# Substitutions in a minibinder against an Actinoplanes anti-sigma factor antagonist

The target was an anti-sigma factor antagonist from Actinoplanes.

Target sequence: MRITTRHDDDATRLVLAGDLDMATTAVLDDSVTAVLTTTRPRRLVIDAEGLAFCDSSGIHALMRARDRAQRQGTSFVVANPVGIARRTLEITGLLDVLTTATPPAES

Starting binder sequence: MRERAEALLEEIAEKLAKGKFDEETKFLLENVKSFIEDMIESGYFDGEFFYERFNVIERNFKKIINR

Predicted complex (target, then binder):
């Protein structure tokens, strides 16, 4: 899996490409850590349009990212899930949770 | 709620073993199974959030096996 990082004034977008599974979750975890510790944006967007597959390990990695962002007051959202990755989020009941932006805590 | 989750796990395992599903459907069911197993191990059954998620998972599983 590859992640492309894009920065706006107050948002960081992590553009995912490939599979998010047990072999690749560390790539996402490390990128989220870097964003939350160095960039500290108001918004973190996980762009899942290029995410081909996501399994239970991938779901947990997305939920970890969401929890970590919320603890820091960073808004979190997964954008553009499609295909089998979208269906995986739907069947586990987490599509609405992950695709609804959390509010930022700070001003 | 743990008992419901364990019963659903058994049903999913049965359907995966006996069912004739395409590869995409097998993948979805395996992910649901793994997700439920993680919930049982973590003990997350006492929250309203997990109760709501389990109800969604159960309904979606039934839709898949009845297609």
């Amino acid at each position: 899996m590859r992640i492309t990082t894009r920065h706006d004034d107050d948002a960081t977008r992590l553009v995912l490409a490939g599979d998010l599974d047990m072999a690749t979750t560390a790539v996402l975890d490390d990128s989220v850590t870097a964003v939350l510790t160095t960039t500290r944006p108001r918004r973190l967007v996980i762009d899942a349009e290029g995410l081909a597959f996501c399994d239970s390990s991938g779901i947990h990695a997305l939920m970890r990212a969401r929890d970590r962002a919320q603890r820091q007051g960073t808004s979190f959202v997964v954008a553009n899930p499609v295909g089998i990755a979208r269906r995986t989020l739907e069947i586990t009941g987490l599509l609405d949770v992950l695709t609804t932006a959390t509010p930022p805590a700070e001003s | 709620m743990r008992e419901r989750a364990e019963a659903l796990l058994e049903e999913i395992a049965e359907k995966l073993a006996k069912g004739k599903f395409d590869e995409e459907t097998k993948f979805l069911l395996e992910n649901v199974k793994s997700f439920i197993e993680d919930m049982i191990e973590s003990g997350y059954f006492d929250g309203e959030f997990f109760y709501e998620r389990f109800n969604v998972i159960e309904r979606n599983f039934k839709k898949i096996i009845n297609r």

All structures were computed rather than measured, so every effect on binding is a prediction.

## The binder's second and third helices

The first variant was F27M/N60A. Binder F27, in helix 2, lay against target F53 and I84, while binder N60, in helix 3, touched target I91 and hydrogen-bonded to the backbone of target E90. Predicted binding was about the same, and the starting sequence remained the working design. M27 and A60 kept the packing; the bond to E90 disappeared, and binder N31 gained one to target T88. Methionine apparently supplied an adequate nonpolar surface.

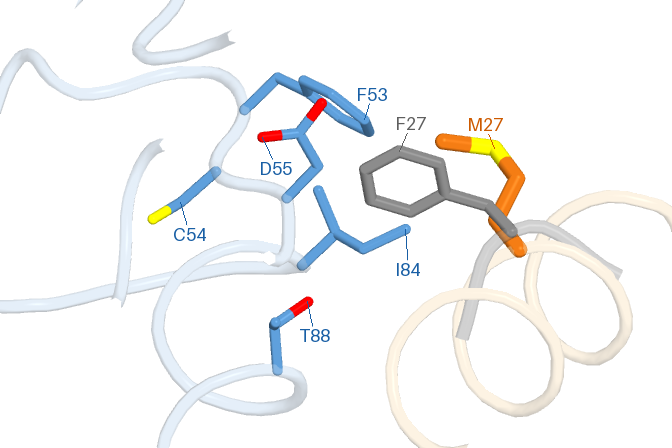
F27M is shown near target F53 and I84, with the old side chain gray, the new one orange and target residues blue. Each close-up shows one of several predicted models, with close polar atoms joined by dashes; a bond that most other predictions lack is treated as absent in the text.

F35R replaced a helix 2 ring that rested on target I59, H60, T92 and L94. The variant was a poorer predicted binder and was dropped. It could not be placed reliably on the target, so its contacts were unknown, but a charged side chain probably suited this largely nonpolar patch badly.

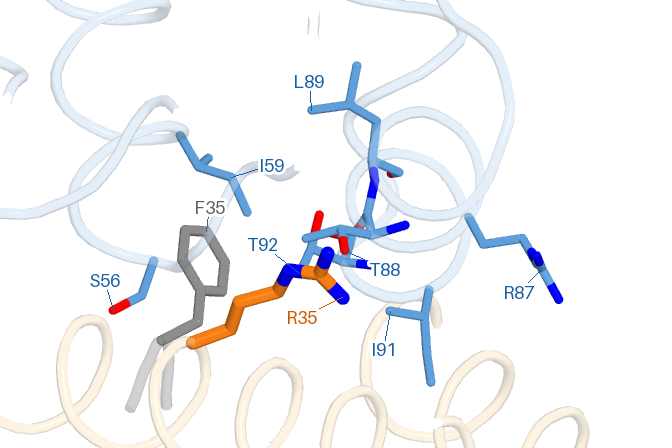
F35R is overlaid on the earlier design's pose, near target I59, I91 and T92.

F50W enlarged a helix 3 residue that had no consistent contact with the target. Predicted binding was stronger, and this became the working design. W50 also lacked a consistent contact, but binder R53 gained a salt bridge to target D96 and shifted its packing from target G93 to V97. The larger ring may have acted indirectly by repositioning that arginine.

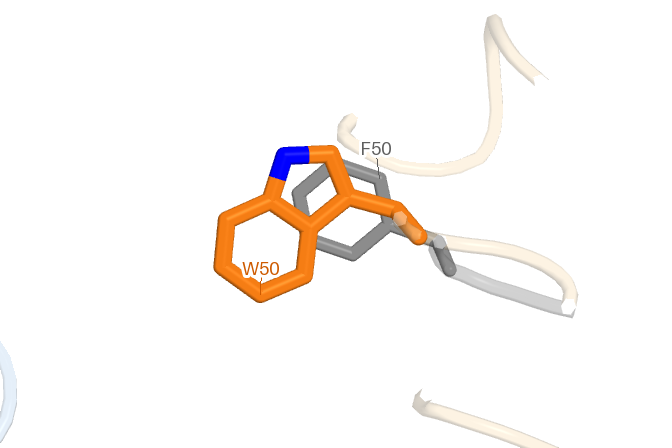
F50W is shown with no target residue close enough to draw.

N31S/I57T shortened two side chains. Binder N31 had touched target D55 and T88 and hydrogen-bonded to the backbone of target S56, and binder I57 had leaned on target T92. Predicted binding hardly changed, and neither substitution was kept. S31 only grazed T88, as T57 did target I91 and T92. The binder also lost its D38 hydrogen bond to target H60 and its R53 salt bridge. New packing of binder F49 on target L94 may have partly compensated.

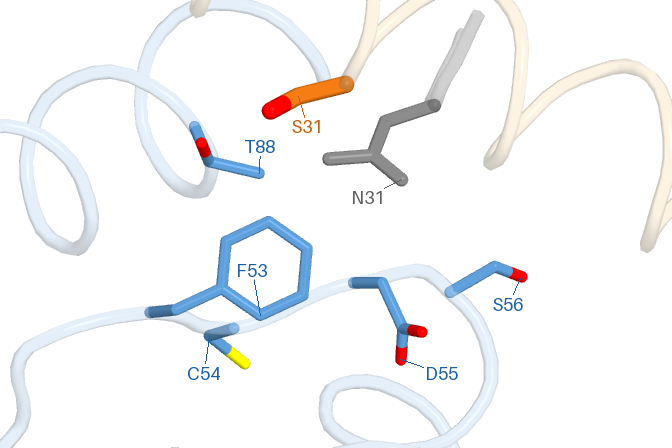
N31S is shown beside target D55, S56 and T88.

F35N/I57Y altered the binder ring covering target I59, H60, T92 and L94, together with the isoleucine touching T92. Predicted binding was much weaker, and the variant was discarded. No reliable bound arrangement emerged. Small, polar asparagine may have left the patch uncovered, or tyrosine may have crowded it; their effects were not separated.

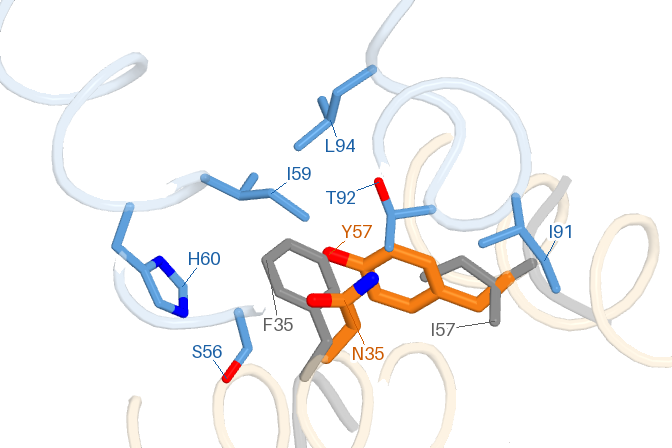
F35N/I57Y is overlaid on the earlier design's pose, near target I59, H60, T92 and L94.

N31Q lengthened the binder amide that met target D55, T88 and the S56 backbone. The substitution was predicted to improve binding and was carried forward. Q31 kept the same partners, while binder W50 now reached target L94. The extra methylene may have let the helices settle more comfortably, although the local contacts did not explain the gain.

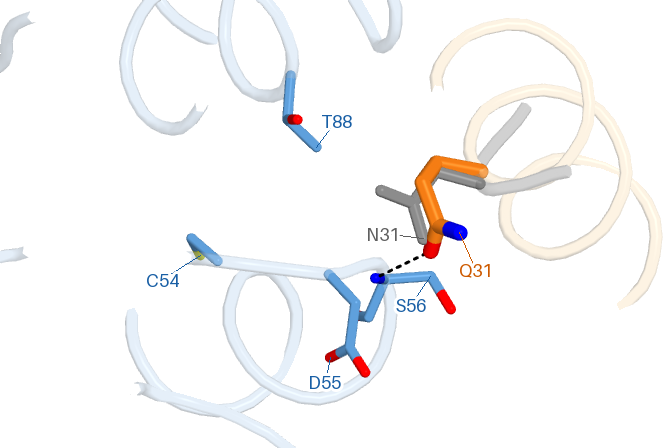
N31Q is shown with target C54, D55, S56 and T88.

## The contact face and its surroundings

L9V shortened a helix 1 residue with no regular partner on the target. Predicted binding was essentially unchanged, so the working design retained leucine. V9 likewise stayed out of the interface. Binder V32 picked up contact with target T92, and binder R67 was no longer close to target R87, without evident net benefit.

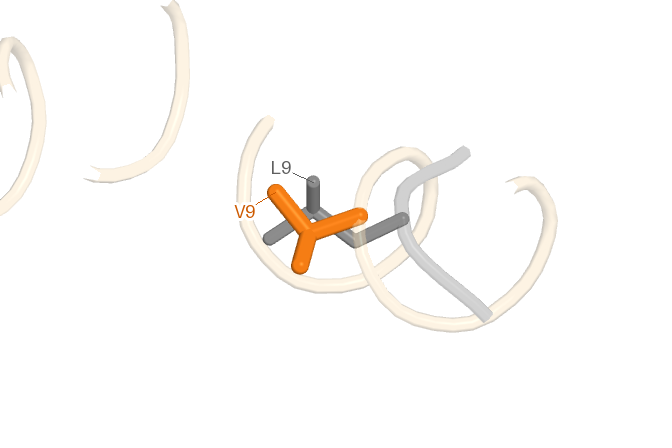
L9V is shown with no target residue in drawing range.

F35L/D38H/I57Y changed the binder's phenylalanine over target I59, H60, T92 and L94, its aspartate hydrogen-bonded to H60, and its isoleucine against T92. This was a far poorer predicted binder and was set aside. Its position on the target was uncertain. Every variant lacking F35 fared worse, which suggested that the ring mattered, but the other substitutions could also have contributed here.

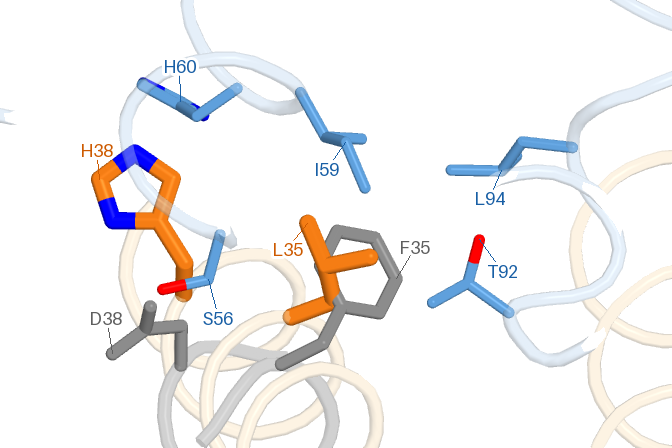
F35L and D38H are shown near target I59, H60, T92 and L94.

K62I/R67Q removed two positive charges from the binder. K62 had no lasting target contact, whereas the terminal R67 lay near the similarly charged target R87. Predicted binding was stronger, and both substitutions entered the working design. I62 remained outside the interface, and Q67 brushed R87. Relief of charge repulsion was a plausible cause, though an effect of I62 could not be excluded.

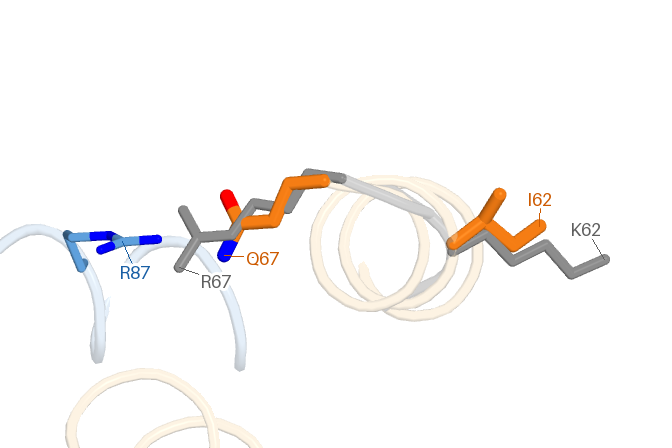
R67Q and K62I are shown with target R87.

## Polar contacts around the nonpolar patch

E24D/Q31E changed two helix 2 residues. Binder E24 had lain against target I84 and R87, forming a salt bridge with the latter, and binder Q31 had contacted target D55, T88 and the S56 backbone. The pair was predicted to impair binding severely and was rejected. D24 touched only I84, while E31 kept its contacts but brought a negative charge next to D55. Both the lost salt bridge and the new repulsion were likely contributors.

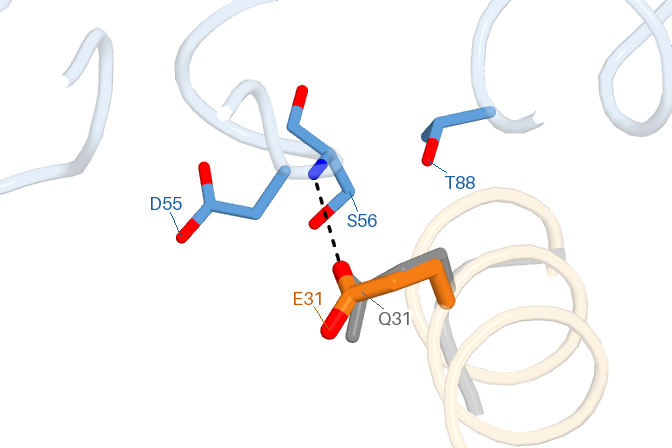
Q31E is shown beside target D55, S56 and T88.

In S34L/R53Y, the binder's original serine had hydrogen-bonded to target S56. Its arginine had formed a salt bridge with target D96, hydrogen-bonded to the target G93 backbone and lain across target L94 and V97. Predicted binding was far weaker, and the working design stood. Modeling gave no dependable complex. Tyrosine could not reproduce arginine's charge pairing, nor leucine serine's hydrogen bond, so either loss might have been responsible.

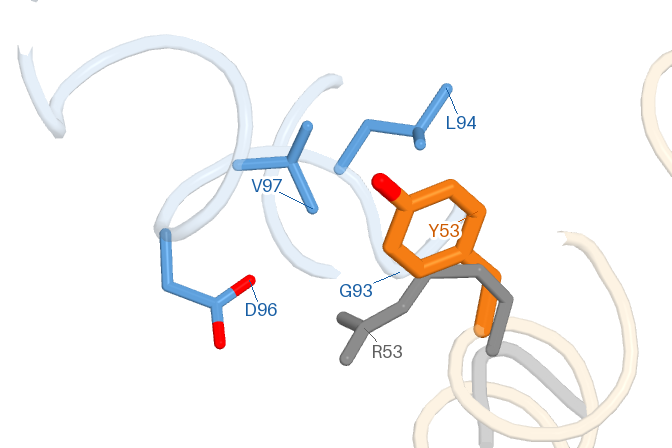
R53Y is overlaid on the earlier design's pose, beside target G93, L94, D96 and V97.

## The surface around target I91

L9V/S34N/I64L combined the helix 1 substitution, away from the target, with changes to the serine bonded to target S56 and the isoleucine touching target I91. The result was a better predicted binder, which became the working design. N34 only skimmed S56, L64 still met I91, and binder Q67 gained a hydrogen bond to target R87. Because L9V alone had been neutral earlier, the gain plausibly involved the other substitutions or their combination.

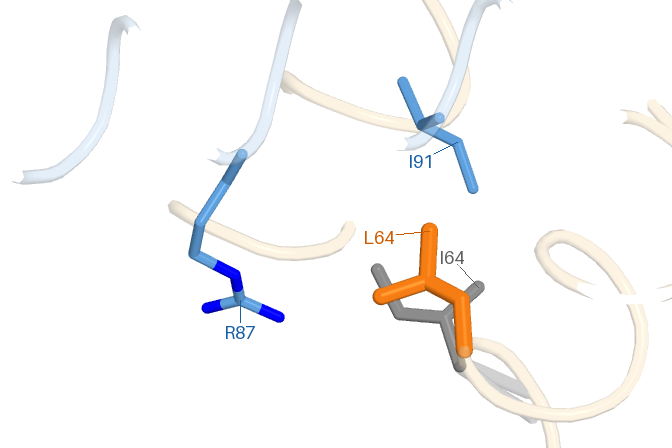
I64L is shown near target R87 and I91.

L64Y put a large aromatic side chain where the binder's leucine met target I91. Predicted binding became much weaker, so leucine stayed. Y64 still touched I91, but binder Q67 lost its hydrogen bond to target R87. Tyrosine's bulk may have disturbed the end of helix 3, since that bond alone seemed insufficient to explain so large an effect.

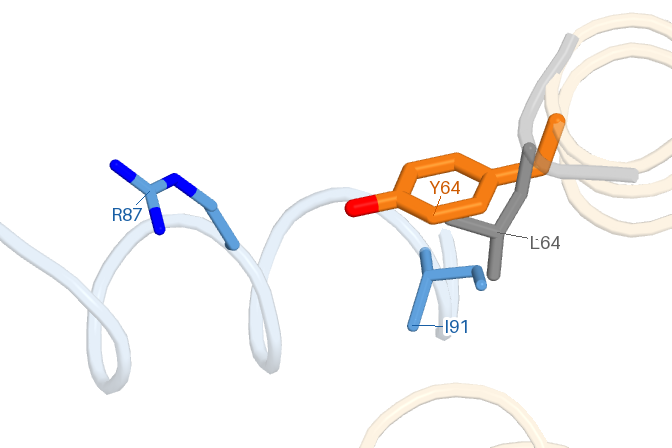
L64Y is shown with target R87 and I91.

K15R/V32I/V56E changed a helix 1 lysine outside the interface and two binder valines, V32 against target I91 and V56 against target G93. The combination was predicted to impair binding and was not kept. I32 and E56 retained those partners, R15 found none, and binder N60 gained a hydrogen bond to the I91 backbone. However, binder R53 lost its salt bridge, and binder E24 and L28 lost packing on target R87 and T88, respectively. Added bulk or charge may have shifted the binder's seating.

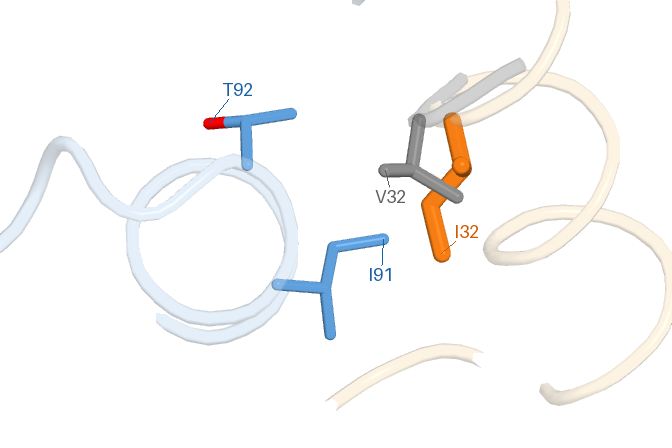
V32I is shown beside target I91 and T92.

## Edge and central positions on the binding helices

F27I replaced the binder ring that now lay against target F53, D55 and I84. Predicted binding stayed about level, and F27 was retained. I27 reached only I84. Binder Q31 lost its bond to the target S56 backbone, and binder D38 left target H60 to hydrogen-bond with S56. Together with the methionine variant, this suggested that position 27 tolerated different nonpolar side chains.

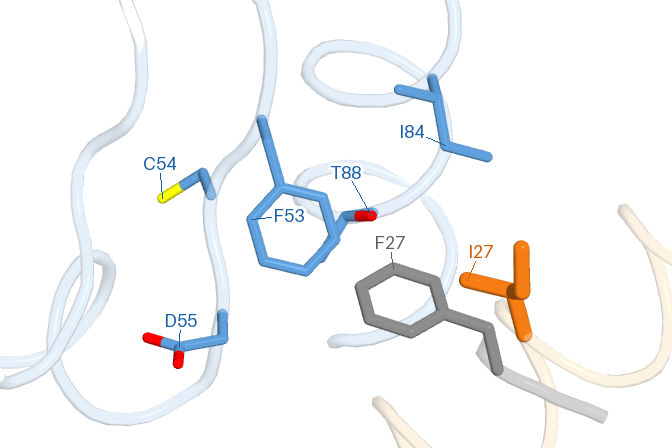
F27I is shown near target F53, D55 and I84.

Y51Q altered a helix 3 residue that did not regularly touch the target. The variant was a comparable predicted binder and was not adopted. Q51 made no stable contact either. Binder Q67 lost its hydrogen bond to target R87, implying that this bond contributed little.

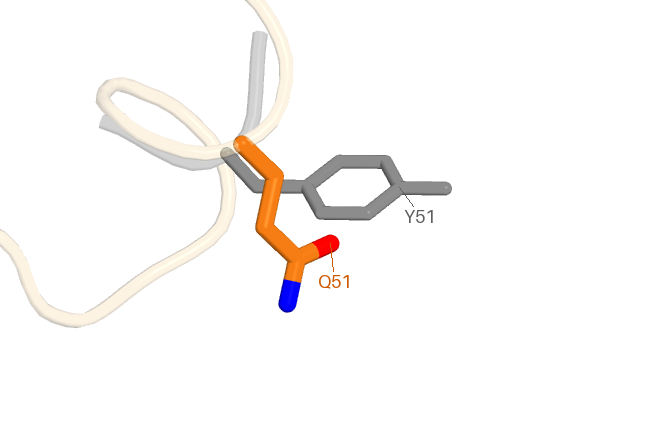
Y51Q is shown without target residues, none being near enough to draw.

V32I/V56E changed the binder valines against target I91 and G93, this time with K15 intact. Predicted binding was again weaker, and the pair was dropped. Both new residues kept their partners, and binder N60 again bonded to the I91 backbone. The binder lost its R53 salt bridge, its E24 packing on target R87 and its L64 packing on I91. K15R was thus unnecessary for the decline. E56 might have drawn R53 away from target D96, or I32 might have crowded the interface.

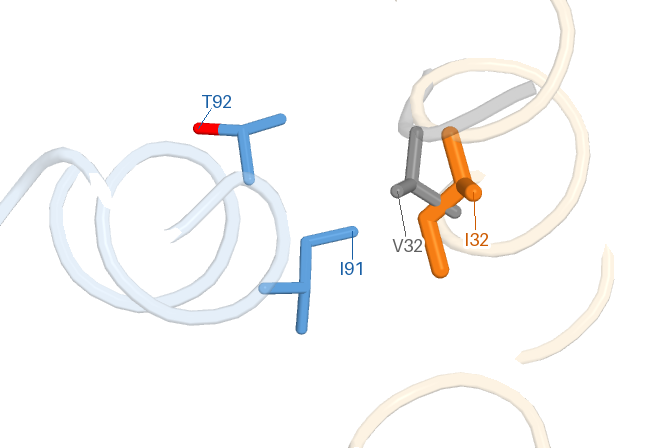
V32I is shown with target I91 and T92.

F54L reduced a helix 3 side chain with no persistent target contact. It made no appreciable difference to predicted binding and was not carried forward. L54 remained outside the interface, and the bond from binder Q67 to target R87 again disappeared at little apparent cost.

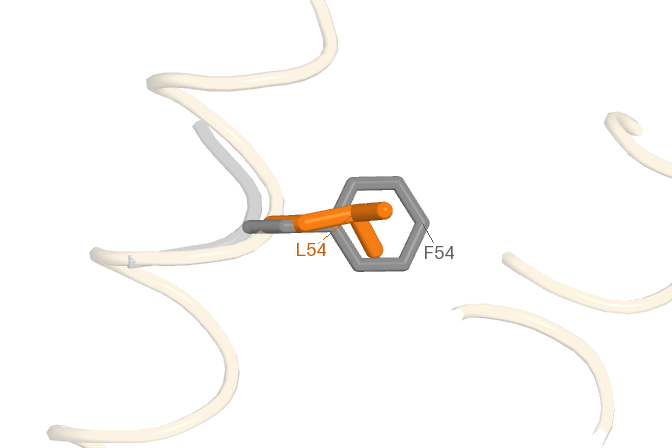
F54L is shown with no target residue near enough to include.

## The overall interface

The best design carried L9V/N31Q/S34N/F50W/K62I/I64L/R67Q. It was a far better predicted binder than the starting design, and its interface was modeled with confidence.

Final binder sequence: MRERAEALVEEIAEKLAKGKFDEETKFLLEQVKNFIEDMIESGYFDGEFWYERFNVIERNFIKLINQ

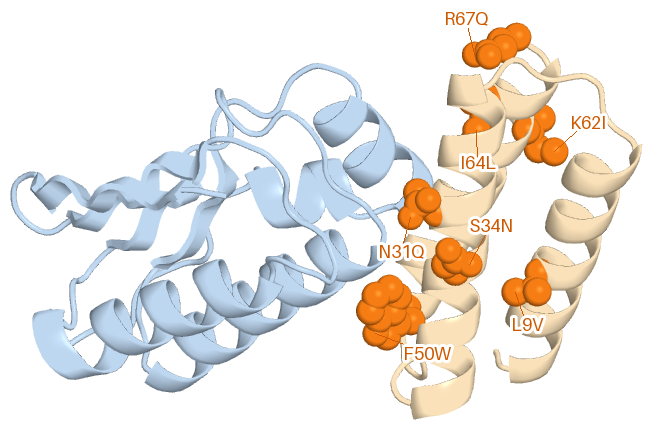
The final complex is shown with the target pale blue, the binder pale orange and side chains that differ from the start as orange spheres.

The predictions favored a nonpolar binder face across helices 2 and 3. Phenylalanine at 35 covered target I59, H60, T92 and L94, while aliphatic residues at binder positions 28, 32, 56, 57 and 64 followed the target surface from I84 to G93. Binder F49 met target V97, and tryptophan, which came to touch target L94, was preferred to phenylalanine at 50. Position 27 accepted several nonpolar shapes.

Around that face, the favored designs had long, complementary side chains: binder E24 for target R87, binder R53 for target D96 and the G93 backbone, and a neutral binder Q31 beside target D55. An uncharged residue at 67 also appeared suitable near target R87. The particular hydrogen bonds made by binder D38, N60 and Q67 seemed more dispensable.

The predictions disfavored arginine at 35 and tyrosine at 64, each tested alone. Evidence from combined substitutions also argued against smaller residues at 35, tyrosine at 57, shortening E24, replacing R53, placing an acid at 31, and pairing isoleucine at 32 with glutamate at 56.